# Side-chain changes in a minibinder against a restriction endonuclease domain-containing protein

The surface that the binder covers on this target, a restriction endonuclease domain-containing protein, has two characters. One region offers lysine and arginine side chains, serine hydroxyls and exposed backbone. The other presents nonpolar side chains, including proline, isoleucine, methionine and phenylalanine, among polar neighbours. The 71-residue binder lays an aspartate-rich N-terminal tail across the first region and sets the first two of its three helices against the second.

Target sequence: MAYQAPQYEMFSDLNSRNKDGELITNDAAIIILKEKFGFTPQIIFSAIEKADQNFNMKTAVNCASGIARWGDIGENIALQLISNEIKFNRDQGQPTLTITNNNIQIIIMSSNHNLGNVDLPISSNCSKGIETKHKIDINKYRNMTGEKLETWVLYYPSRKHEIYQDDSPSLIYELARPMSYIEMDDGKIFPTDHDCRLMFSSDSESEVQSYMSEFADESVNEDSFEIGYKNASNEE

Starting binder: DDDDDDDDDEEALIAYAEQLLEEAESTSDDEEALELFRKAIHIARLVGNEELYEMFEERYAEFLEEIAESQ

Every structure and binding outcome here comes from computation, with nothing measured experimentally. Each trial modifies the baseline, meaning the best design so far, and is compared with it.

## Trial 1: Ala68→Glu

Ala68→Glu leaves computed binding about where it was. In the binder's third helix, alanine has no lasting contact with the target, and glutamate only grazes the target's Met1. The starting design remains the baseline.

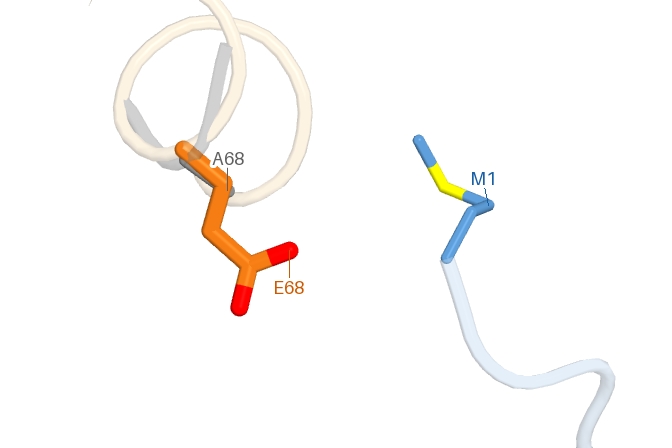
Ala68→Glu near target Met1, with the old binder overlaid on the new pose, the old side chain gray, the new one orange and the target residue blue. Each close-up shows one of several predicted models, with close polar atoms joined by dashes; the discussion ignores those that don't recur across predictions.

## Trial 2: Ile67→Val

Ile67→Val makes no appreciable difference to predicted binding. Neither side chain engages the target from this third-helix position. A salt bridge appears between binder Asp8 and target Lys160 without evident benefit, and the change is dropped.

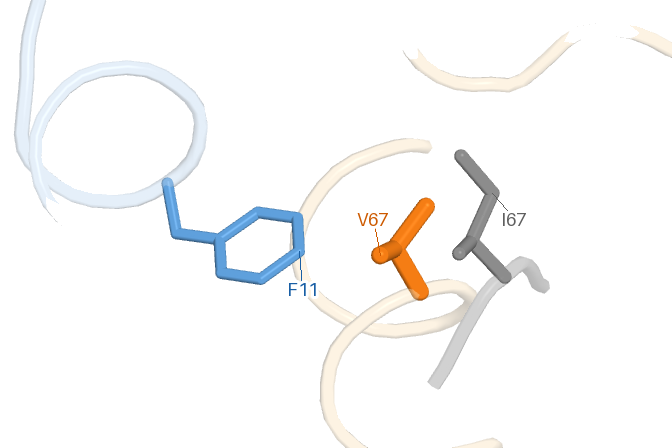
Ile67→Val, shown with target Phe11.

## Trial 3: Arg45→Gln

With Arg45→Gln, the design is expected to be a stronger binder. In the second helix, arginine hydrogen-bonds to the backbone of target Asn18 and Asp119. Glutamine gives up those bonds and rests against target Arg17, keeping the contact with Pro121 and the backbone hydrogen bond to Asn114. Removing a positive charge beside Arg17 may help. Gln45 joins the baseline.

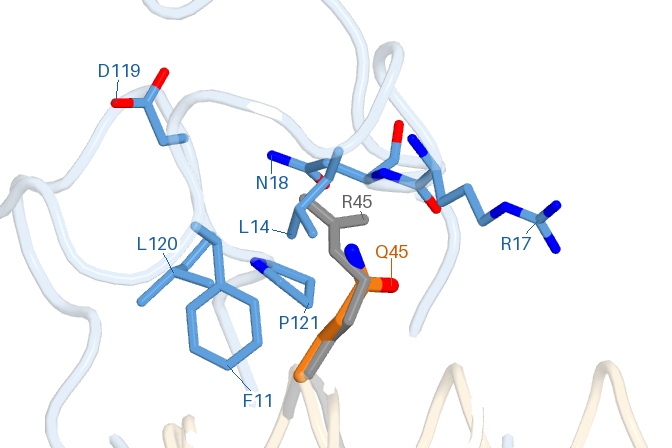
Arg45→Gln among target Arg17, Asn18, Asp119 and Pro121.

## Trial 4: His42→Tyr

His42→Tyr gives a poorer predicted binder. This second-helix histidine lies against target Lys19, Ile182 and Thr192, and tyrosine trades Lys19 for Pro121. Binder Tyr16 and Gln19 also lose their hydrogen bonds to target Glu183 and Asp185, suggesting that the larger ring disturbs the seating of the neighbouring helix. His42 stays.

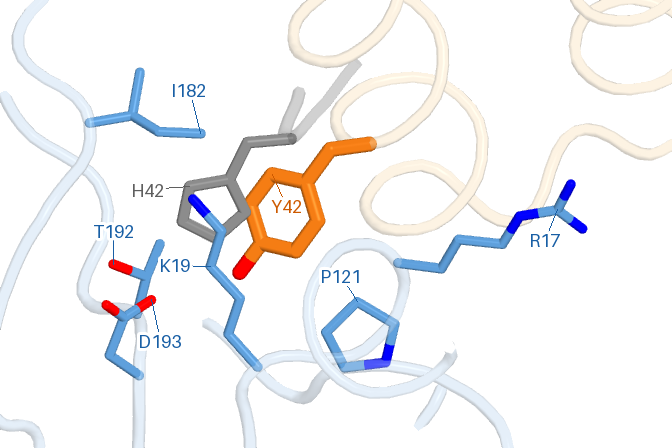
His42→Tyr with target Lys19, Pro121, Ile182 and Thr192.

## Trial 5: Tyr16→Lys and Gln45→Glu

When Tyr16→Lys and Gln45→Glu are combined, computed binding goes down. In the first helix, lysine keeps contact with target Met184 and forms a salt bridge with Asp185, but lacks tyrosine's hydrogen bond to the Glu183 backbone. Binder Glu45 loses glutamine's contact with target Arg17, despite their opposite charges. Either change could be responsible, and neither is kept.

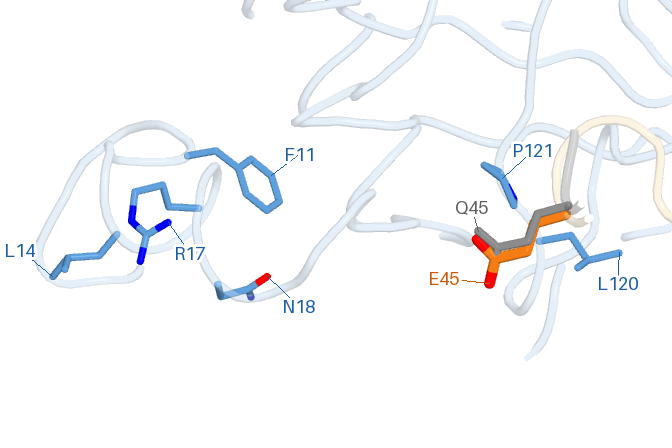
Gln45→Glu with target Arg17, Asn18 and Pro121.

## Trial 6: Asp2→Glu and Leu46→Ala

Asp2→Glu with Leu46→Ala brings a large predicted loss. In the baseline, the tail's Asp2 touches target Trp70, while the second helix's Leu46 sits against target Pro121 and Thr192. The variant cannot be placed reliably on the target, so its contacts are unknown. Losing leucine's nonpolar bulk is a plausible cause, but the tail change may also matter. Both are discarded.

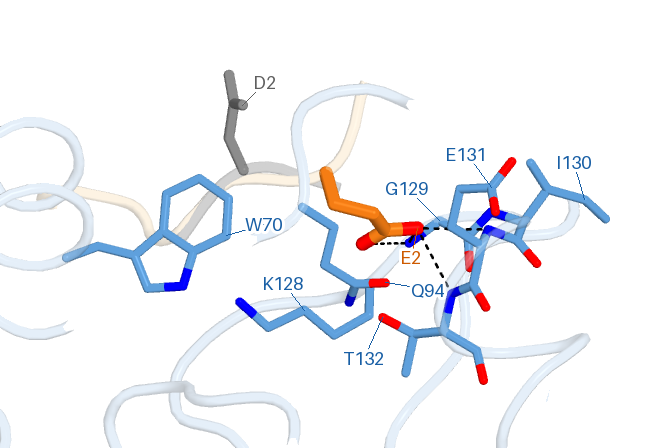
Asp2→Glu with target Trp70, Lys128 and Gly129.

## Trial 7: Asp9→Phe and Glu57→Lys

The design carrying Asp9→Phe and Glu57→Lys is expected to be a much weaker binder. At the tail's end, Asp9 hydrogen-bonds to the side chain and backbone of target Ser127. Phenylalanine still touches target Cys126 and Phe190 but cannot make those bonds, and the binder shifts. Third-helix position 57 has no persistent contact before or after, although its charge reversal could contribute. The baseline stands.

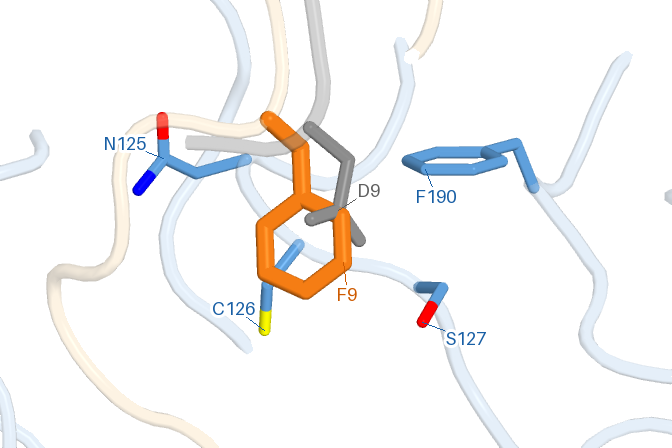
Asp9→Phe beside target Cys126, Ser127 and Phe190.

## Trial 8: Asp1→Lys

Asp1→Lys lowers computed binding. At the tail's tip, aspartate hydrogen-bonds to the backbone of target Gly129, Glu131 and Thr132, and to the Thr132 hydroxyl. Lysine finds no stable partner. A carboxylate can accept hydrogen bonds from backbone amides at the start of a helix, whereas lysine's ammonium group cannot, which probably explains the loss. Asp1 is retained.

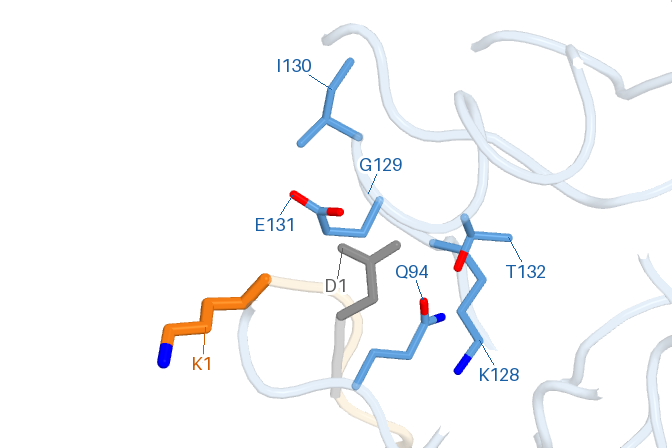
Asp1→Lys with target Gly129, Glu131 and Thr132.

## Trial 9: Asp9→Glu

Asp9→Glu produces a predicted gain. Glutamate preserves the hydrogen bonds to target Ser127 and the contacts with Cys126 and Phe190, adding packing against Ser127 and a backbone-to-backbone bond with Asn125. The binder shifts, and its Asp2 takes over from Asp1 in bonding to target Gly129 and Glu131. The extra methylene may let the tail settle while the carboxylate keeps its partner. Glu9 is carried forward.

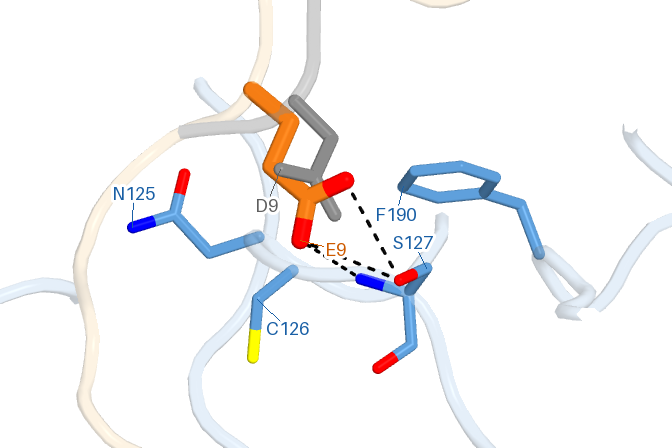
Asp9→Glu beside target Asn125, Cys126, Ser127 and Phe190.

## Trial 10: Ala12→Arg

After Ala12→Arg, the design is a poorer predicted binder. The first-helix alanine only brushes target Met184, whereas arginine lies against it and forms salt bridges with Asp185 and Asp186. In the tail, however, Asp4 loses target Cys126, and Asp6 loses packing against target Ser110 and a hydrogen bond to Ser158. The new charge pairs apparently fail to repay that disturbance, and Ala12 stays.

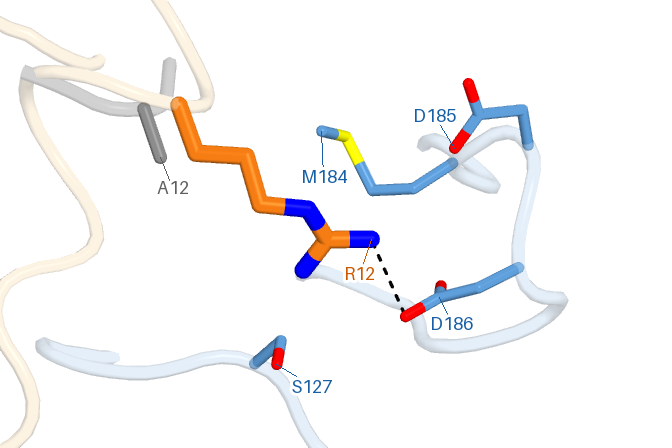
Ala12→Arg with target Met184, Asp185 and Asp186.

## Trial 11: Leu64→Val

Leu64→Val is essentially neutral for predicted binding. Neither residue holds a contact with the target from this third-helix position, so the baseline is unchanged.

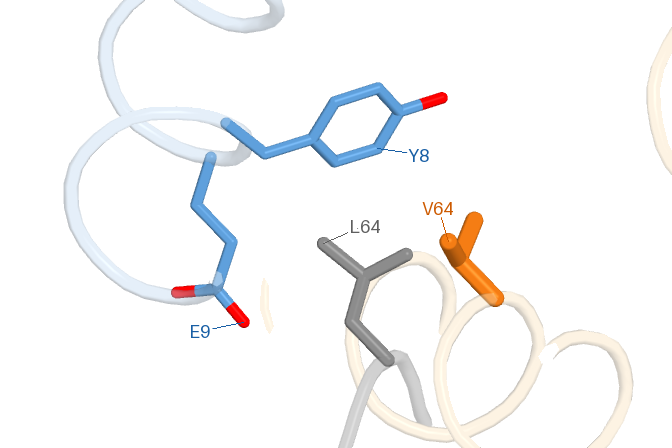
Leu64→Val, shown with the target's Tyr8 and Glu9.

## Trial 12: Tyr16→Ile

With Tyr16→Ile, computed binding goes down sharply. Tyrosine spans target Met184 and Asp185, while isoleucine reaches only Met184. The binder moves, and its tail loses contacts, including the salt bridge from Asp6 to target Arg69. A shorter, branched side chain seems unable to position the first helix as the ring does. Tyr16 remains.

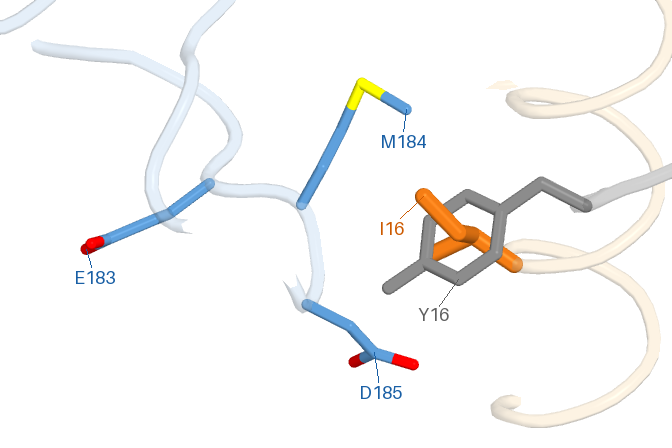
Tyr16→Ile against target Glu183, Met184 and Asp185.

## Trial 13: Asp6→Glu and Arg38→Asn

Together, Asp6→Glu and Arg38→Asn make a better predicted binder. In the tail, Glu6 keeps the salt bridges to target Arg69 and Arg159 and picks up Gly66, though hydrogen bonds to Ser110 and Ser158 disappear. In the second helix, Arg38 has no regular partner, whereas Asn38 touches target Asn15 and hydrogen-bonds to Arg17.

Binder Ile41, His42 and Glu57 also gain contacts with target Arg17. As in trial 3, removing a binder arginine may make this positive residue easier to accommodate, but the effects of the two changes cannot be separated. Both enter the baseline.

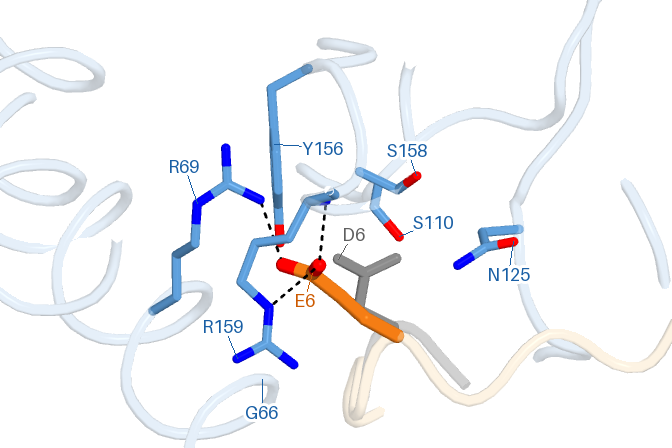
Asp6→Glu among target Gly66, Arg69, Ser110 and Arg159.

## Trial 14: Asn38→Tyr

Asn38→Tyr results in a predicted loss. Tyrosine abandons target Asn15 and Arg17 to touch and hydrogen-bond with Lys19, and binder His42 loses its contact with Arg17 too. The compact amide seems better suited to this loop than the bulky ring, and Asn38 is kept.

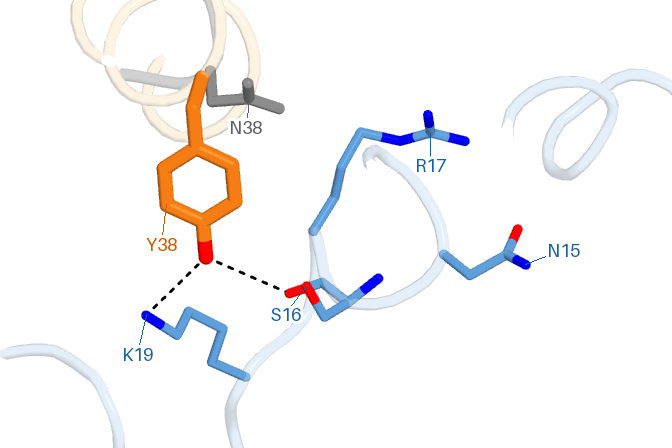
Asn38→Tyr with target Asn15, Arg17 and Lys19.

## Trial 15: Glu31→Met and Ile41→Asp

Glu31→Met plus Ile41→Asp, both in the second helix, is expected to give a far weaker binder. Position 31 has no sustained target contact in either form. Asp41 replaces isoleucine's packing against target Arg17 with a salt bridge, while the binder shifts and its tail tip rearranges. Nonpolar contact may be worth more here than charge pairing, and aspartate is a poor helix former, but Met31 cannot be excluded as a cause. Neither change is adopted.

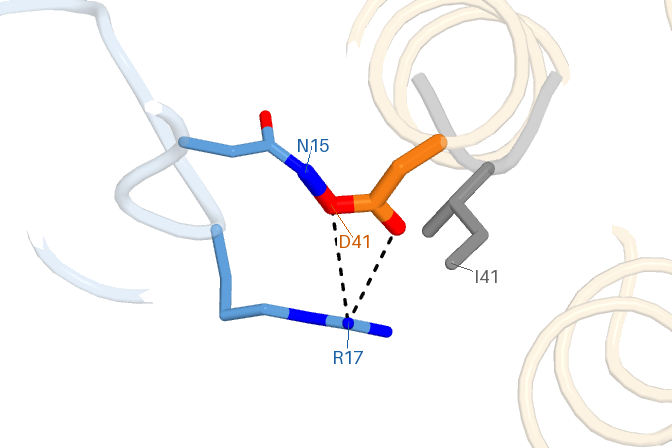
Ile41→Asp beside target Asn15 and Arg17.

## Trial 16: Glu9→Tyr

Glu9→Tyr sends computed binding down. The ring maintains contact with target Cys126, Ser127 and Phe190 but loses the hydrogen bonds to Ser127. This echoes phenylalanine in trial 7, now without a second change, and supports the inference that the carboxylate matters. Glu9 stays.

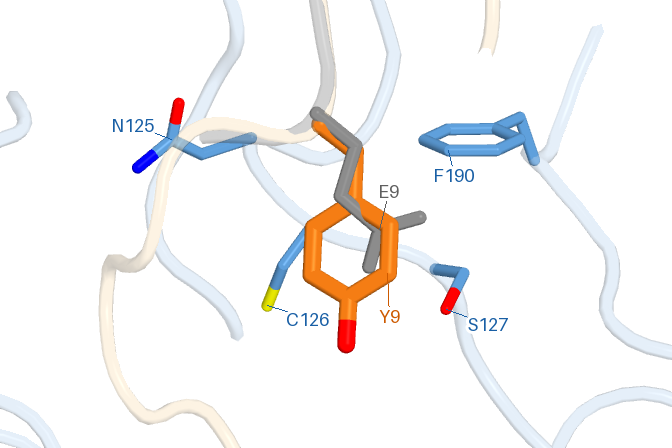
Glu9→Tyr with target Cys126, Ser127 and Phe190.

## Trial 17: Asp3→Phe

Predicted binding holds roughly level with Asp3→Phe. This tail residue loses target Ile67 but keeps its contact with Trp70 and its backbone hydrogen bond to Lys128. Such a bond needs no particular side chain, which may explain the tolerance. The baseline keeps Asp3.

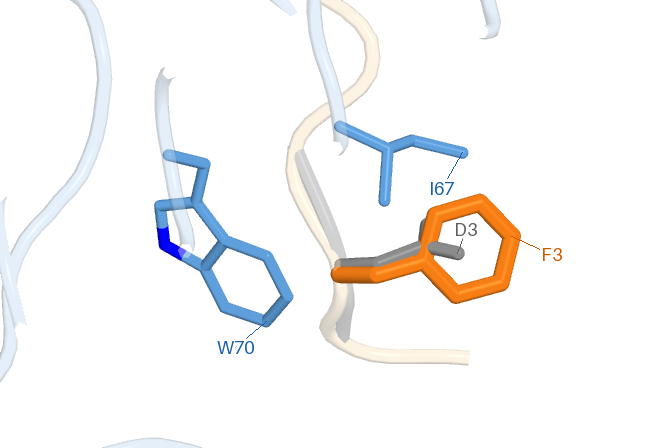
Asp3→Phe near target Ile67 and Trp70.

## Trial 18: His42→Tyr

On the present baseline, His42→Tyr causes a large predicted loss. Tyrosine retains target Ile182 and Thr192 but exchanges Arg17 and Asn18 for Lys19 and Pro121. Binder Tyr16, Asn38 and Leu46 lose packing against target Asp185, Arg17 and Thr192, respectively. The penalty exceeds that in trial 4, perhaps because histidine now belongs to a cluster around target Arg17. His42 is retained.

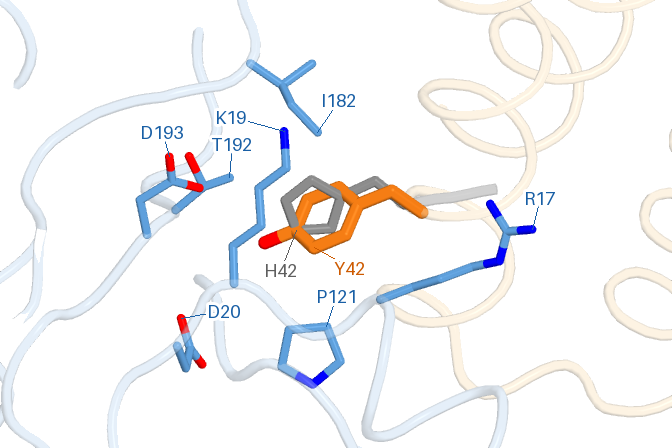
His42→Tyr among target Arg17, Lys19, Pro121, Ile182 and Thr192.

## The final design: Asp6→Glu, Asp9→Glu, Arg38→Asn and Arg45→Gln

The best design is the one from trial 13, which is expected to be a much stronger binder than the start. Its interface is predicted with confidence.

Final binder: DDDDDEDDEEEALIAYAEQLLEEAESTSDDEEALELFNKAIHIAQLVGNEELYEMFEERYAEFLEEIAESQ

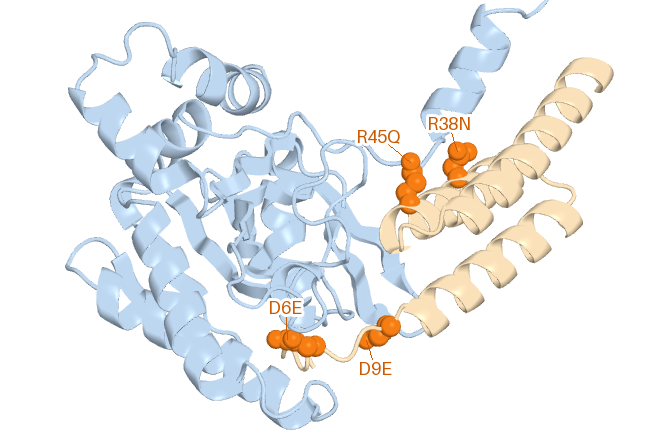
The whole final complex, with the target pale blue, the binder pale orange and side chains that differ from the start as orange spheres.

## What this target wants from a binder

The predictions favor an acidic tail with well-placed hydrogen-bond acceptors. Binder Asp2 meets the target backbone at Gly129, Glu131 and Thr132. Asp4 pairs with target Lys128, Glu6 with target Arg69 and Arg159, and Asp8 with target Lys160. Binder position 9, facing target Ser127, does best with glutamate, and both aromatic variants fare worse. Position 1 prefers aspartate to lysine, while position 3 tolerates phenylalanine.

On the binder's helices, the predictions favor tyrosine at 16 against target Met184 and Asp185, and histidine over tyrosine at 42. Near the target loop bearing Arg17 and Asn18, they favor neutral amides at binder positions 38 and 45. The binder's nonpolar Ile41 and Leu46 look worth preserving, although that evidence comes from paired changes. The substitutions tried at 64, 67 and 68 offer no clear benefit.

Finally, the predictions argue against adding a salt bridge at the expense of existing contacts. Binder Arg12, Lys16 and Asp41 each make a new charge pairing, yet each belongs to a poorer predicted binder.